User: How can a binder grip a surface where acidic side chains surround hydrophobic groups and exposed backbone? My target is the ATP synthase epsilon chain from Campylobacterales, and the binder has 68 residues.

Target: MLDLKLEIVTPNGLIFSDKVKEVVLPGEEGEFGVLPEHVGLFTLLGAGVIEFTKENSDTDAVVISSGNVTVYKDSIVALVEGAIPLEGKGEGDIAKALDGVRELLKDATDSQSVIASVEARLR

Starting binder: SDTERARRHAREVEEYLGDNGRAFGWQRVKPNIVILEFKIIFDGRPAILNVTKDEDLDEILDIEIIPQ

Reply: The structures and outcomes discussed here all come from computation rather than measurement. The binder's first strand pairs with the target backbone, its F24, W26 and R28 hydrogen-bonding to target L35, G33 and E31, respectively. From the binder's first helix, T3 rests against target V24, and R7 forms a salt bridge with target E22.

User: What does F42E do?

Reply: Predicted binding is improved, and this variant becomes the current lead. Neither side chain at this second-strand position keeps contact with the target. Binder T3 gains a hydrogen bond to target E31, but local contacts don't explain the improvement.

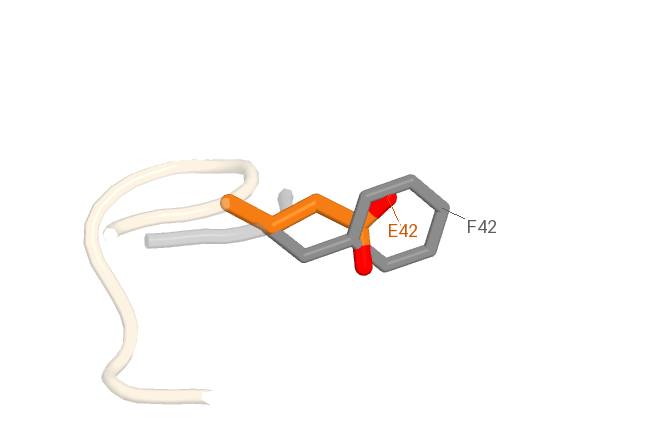
F42E is shown with the old side chain gray and the new orange; target residues, otherwise blue, are too distant to appear. Here and below, any dashes link polar atoms that lie close in one sampled model; the text follows the consensus of the predictions, so the two can differ.

User: With E42 kept, what about Q27R?

Reply: Predicted binding is essentially unchanged, so Q27 stays. Arginine still lies against target F32 but loses glutamine's hydrogen bond to the target E31 backbone. Positive charge near an acidic patch may compensate.

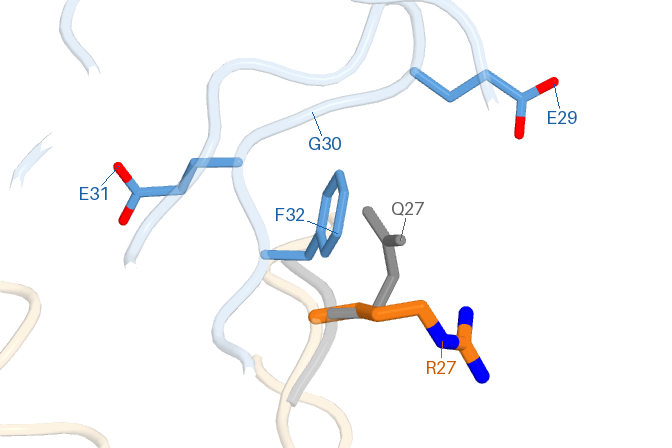
Q27R is shown beside target E29, G30, E31 and F32.

User: And K39Y, in the second strand?

Reply: The modelled interaction gets weaker. Tyrosine retains the hydrogen bond to the target E37 backbone and adds packing against target E37 and V39, while binder R22 gains a bond to the target P36 backbone. These gains don't explain the decline, though lost positive charge might.

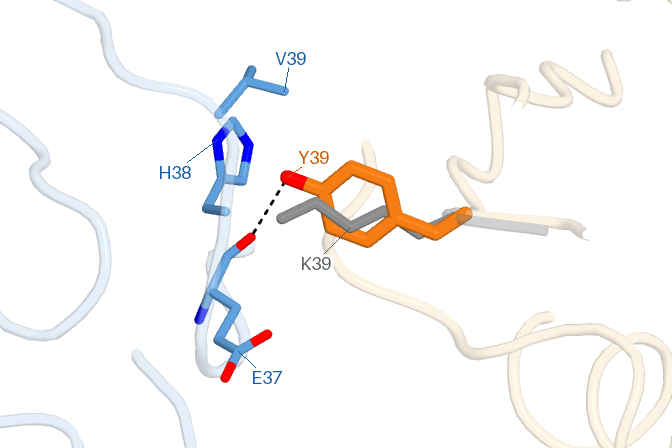
K39Y appears with target E37, H38 and V39.

User: What happens with R7K, R22S and Q27P together?

Reply: Predicted binding is greatly reduced, and no reliable pose emerges. In the current lead, binder R7 and R22 form salt bridges with target E22 and E37, respectively. Serine lacks the charge and proline may distort the pairing strand, but their effects aren't separated.

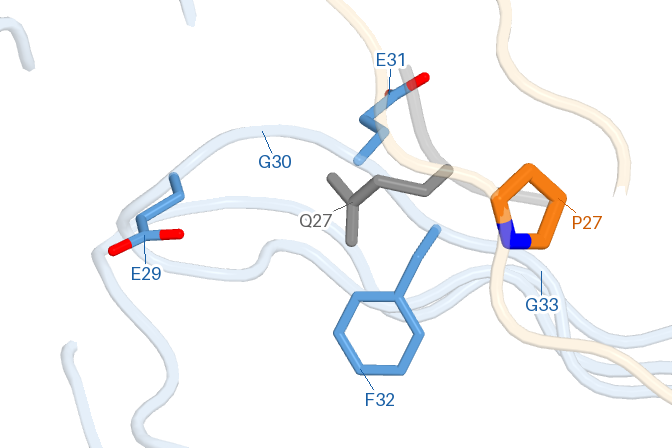
Q27P is overlaid on the earlier design's pose, near target E29 through G33.

User: How about T3V, R22Y and K39E?

Reply: This variant scores far below the current lead. Valine still touches target V24 but cannot make threonine's hydrogen bond to target E31. At target E37, tyrosine replaces a salt bridge with packing, and glutamate loses lysine's backbone contact. A more negative binder plausibly suits this acidic loop poorly.

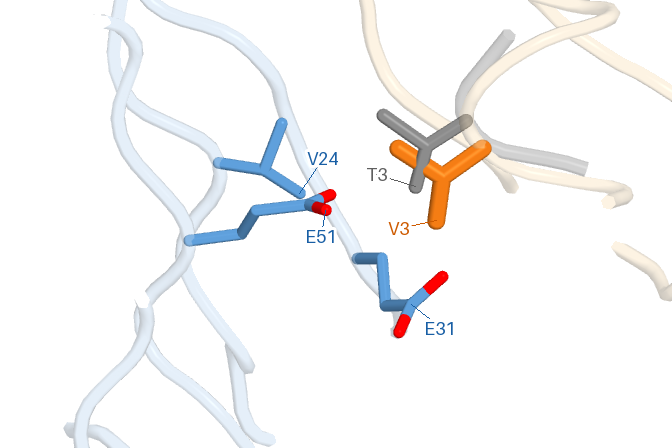
T3V is shown near target V24, E31 and E51.

User: What does R28N do alone?

Reply: It is expected to reduce affinity. The backbone hydrogen bond with target E31 survives, so the contacts offer no clear cause. Arginine may supply longer-range attraction to that glutamate, which neutral asparagine cannot.

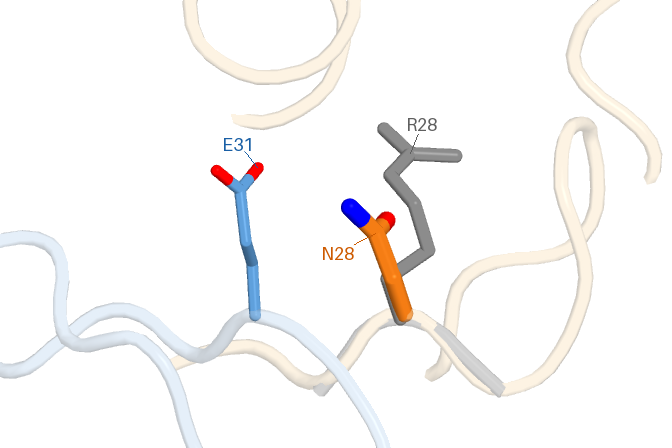
R28N appears beside target E31.

User: And R22I?

Reply: Predicted binding is reduced. Isoleucine gives up the salt bridge to target E37 and finds no lasting contact, suggesting that the charge pair is useful. Elsewhere, binder K39 gains packing against target E37, while binder R7 loses its packing against target E22.

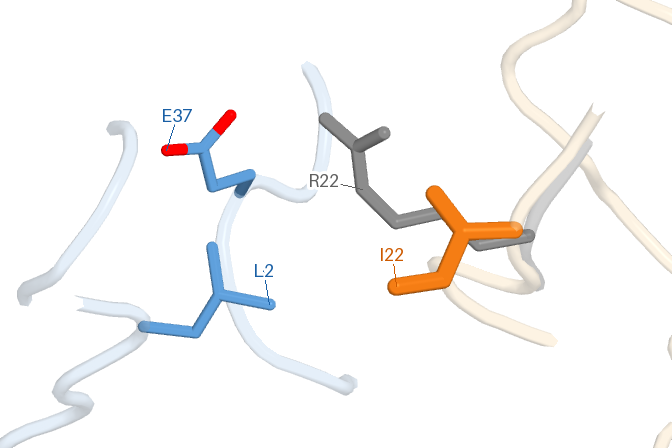
R22I is shown with target L2 and E37.

User: What about L17Y, R22K and Q27H?

Reply: Together they weaken the modelled interaction. Helix position 17 makes no persistent target contact either way. Lysine, though positive, fails to keep the bridge to target E37, perhaps for lack of reach. Histidine still touches target F32, but the hydrogen bonds from binder positions 27 and 3 to target E31 disappear.

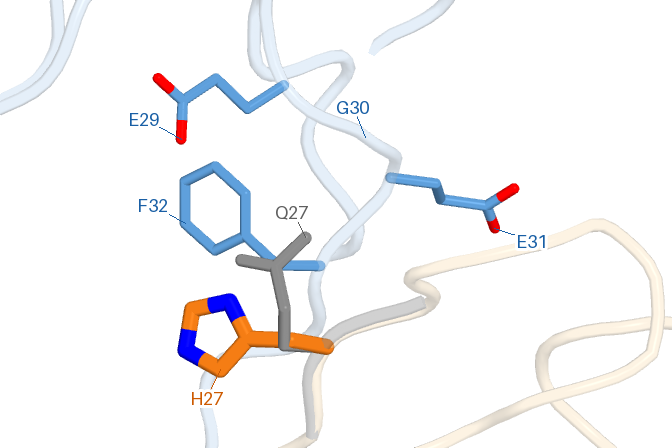
Q27H appears alongside target E29 through F32.

User: How do G25T, W26R and R28H fare?

Reply: They score far below the current lead, with no dependable placement on the target. Binder G25 ordinarily just brushes target G33, L35 and H38, while W26 nestles against target V24, E31, F32 and G33. Crowding, removal of the aromatic ring and loss of R28 could each contribute.

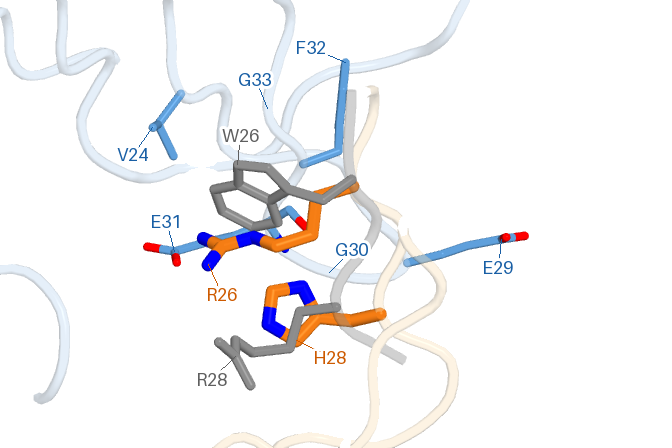
W26R and R28H are overlaid on the earlier design's pose, near target V24 and E29 through G33.

User: What about G25Y by itself?

Reply: The modelled interaction gets much weaker. Tyrosine presses against target F32 and H38, and binder K39 gains packing with target E37, but binder Q27 loses its bond to the target E31 backbone. The ring probably obstructs the close approach that glycine allows.

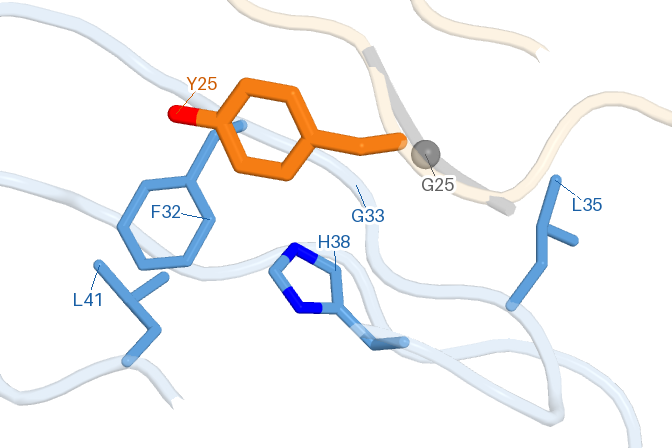
G25Y is shown among target F32, G33, L35 and H38.

User: And G25V?

Reply: Predicted binding falls sharply, and the complex cannot be modelled with confidence. Valine is smaller than tyrosine but branches beside the backbone, where there seems to be little room.

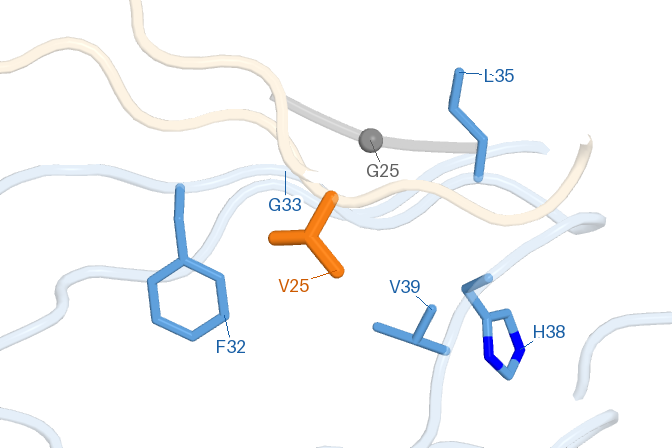
G25V appears with target F32, G33, L35 and H38.

User: What do T3K, F24V and W26H do?

Reply: They are expected to reduce affinity. Lysine contacts target E22, V24 and E51, and hydrogen-bonds to target T53 instead of E31. Valine touches target E37 and H38 rather than H38 and V39, while histidine trades packing against target E31 for a hydrogen bond. Backbone pairing persists. Binder R28, E37 and I48 gain contacts with target E31, H38 and V39, respectively, and binder K39 loses its hydrogen bond. The new contacts may not make up for shrinking the large aromatics.

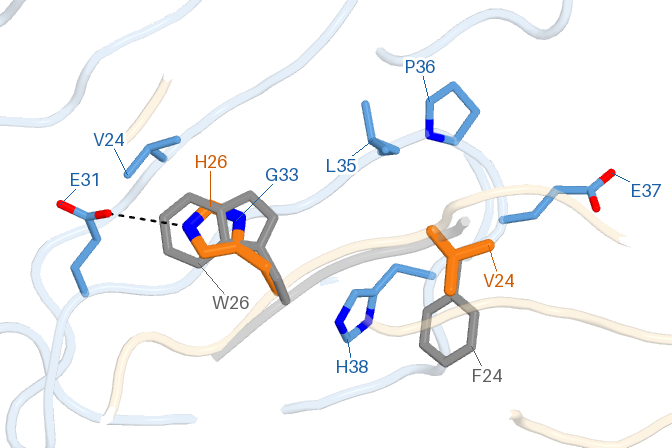
F24V and W26H are shown with target V24, E31, G33 and L35 through H38.

User: How about A23R, G25H and R28Y?

Reply: Predicted binding is greatly reduced. Arginine leans on target L35, which alanine only grazes, histidine engages target F32 and H38, and tyrosine keeps the backbone bond to target E31. However, binder T3 loses its contacts and R7 its packing. Bulk at position 25 may again disturb the fit.

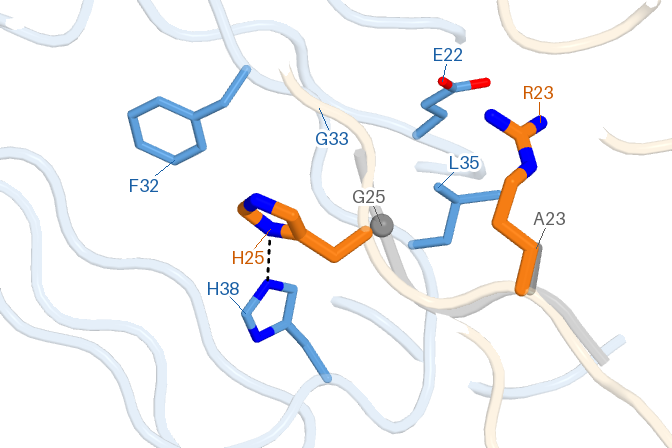
G25H and A23R appear near target E22, F32, G33, L35 and H38.

User: And T3S, Q27F and K39Y?

Reply: The variant scores about level with the current lead, which stays. Serine keeps touching target V24 and switches its hydrogen bond from target E31 to E51. Phenylalanine loses glutamine's backbone contact but covers target E29, G30 and F32. Tyrosine packs against and hydrogen-bonds to target E37 and V39. The other changes may offset the cost of K39Y alone.

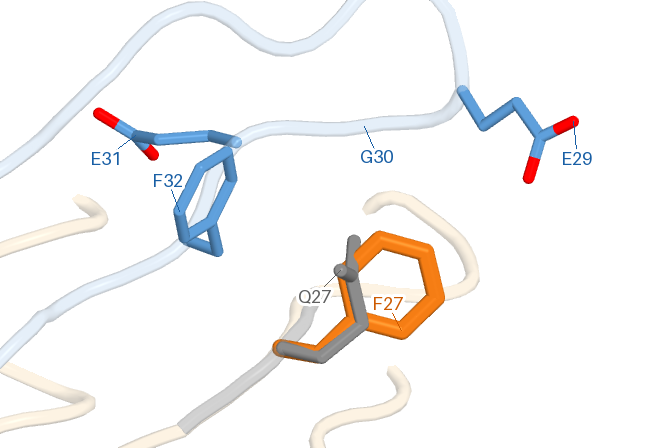
Q27F is shown beside target E29 through F32.

User: What does G25L do?

Reply: It is expected to reduce affinity greatly, and its pose is uncertain. Leucine branches farther out than valine, so the difficulty appears to be bulk in general.

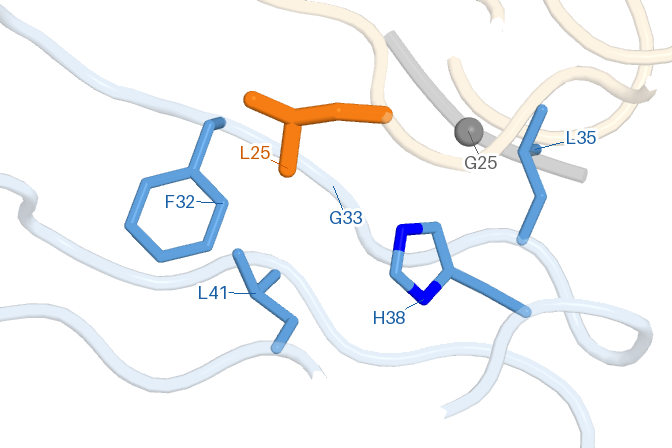
G25L appears among target F32, G33, L35 and H38.

User: What about R7Q, A23H and Q27M?

Reply: The modelled interaction gets weaker. Glutamine replaces the salt bridge to target E22 with a hydrogen bond, histidine settles against target L35, and methionine retains contact with target F32. Binder positions 27 and 3 lose their hydrogen bonds to target E31. These polar losses may outweigh the added packing.

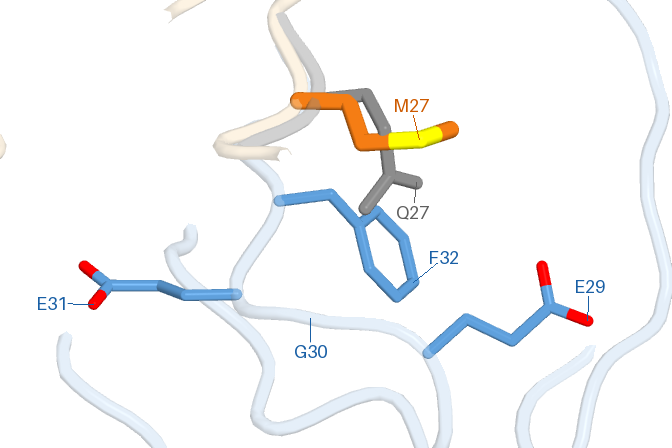
Q27M is shown with target E29 through F32.

User: And T3P, R7T and F24Y?

Reply: The modelled interaction gets stronger, making this the current lead. Proline, often tolerated at a helix's start, keeps contact with target V24 without the hydrogen bond to target E31. Threonine packs against target E22, with a hydrogen bond replacing the salt bridge. Tyrosine preserves phenylalanine's backbone bond to target L35 and packing against target H38 and V39. Binder R28 gains a salt bridge to target E31, while binder Q27 leaves target F32. No single change can take the credit.

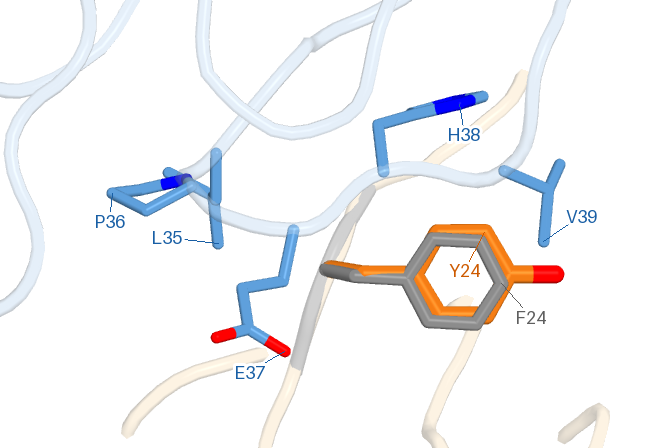
F24Y appears beside target L35 through V39.

User: Which design is best overall?

Reply: That variant, carrying T3P, R7T, F24Y and F42E, scores far above the start and has a confidently predicted interface.

Final binder: SDPERATRHAREVEEYLGDNGRAYGWQRVKPNIVILEFKIIEDGRPAILNVTKDEDLDEILDIEIIPQ

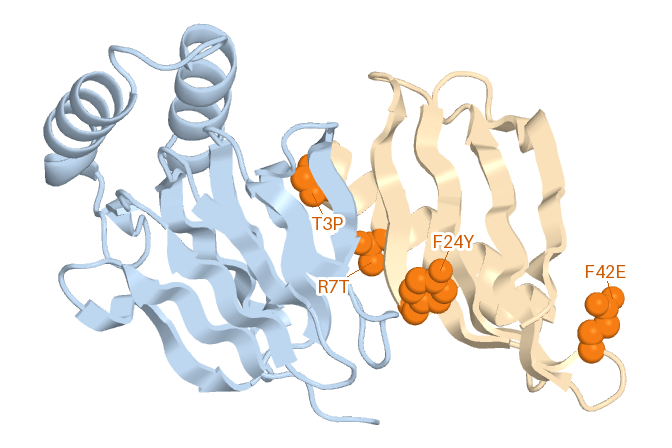
The final complex shows the target in pale blue and the binder in pale orange, with side chains that differ from the start as orange spheres.

User: What does this target want from a binder?

Reply: The predictions favor a strand that pairs closely with the backbone of target E31, G33 and L35, with glycine at binder position 25. Large aromatics appear to suit either side: Y24 against target H38 and V39, and W26 against target V24 and F32. That evidence comes from combined changes.

Around this core, they favor binder arginines at 22 and 28, near target E37 and E31, and lysine at 39 for the target E37 backbone. Binder position 27 accepts glutamine or arginine. On the helix, compact P3 meets target V24, while polar T7 and positive R11 engage target E22. Away from the interface, glutamate is preferred to phenylalanine at binder position 42.

The predictions argue against bulk at 25, removing positive charge near the target's glutamates and, less certainly, proline in the pairing strand. Extra contacts alone do not ensure better predicted binding.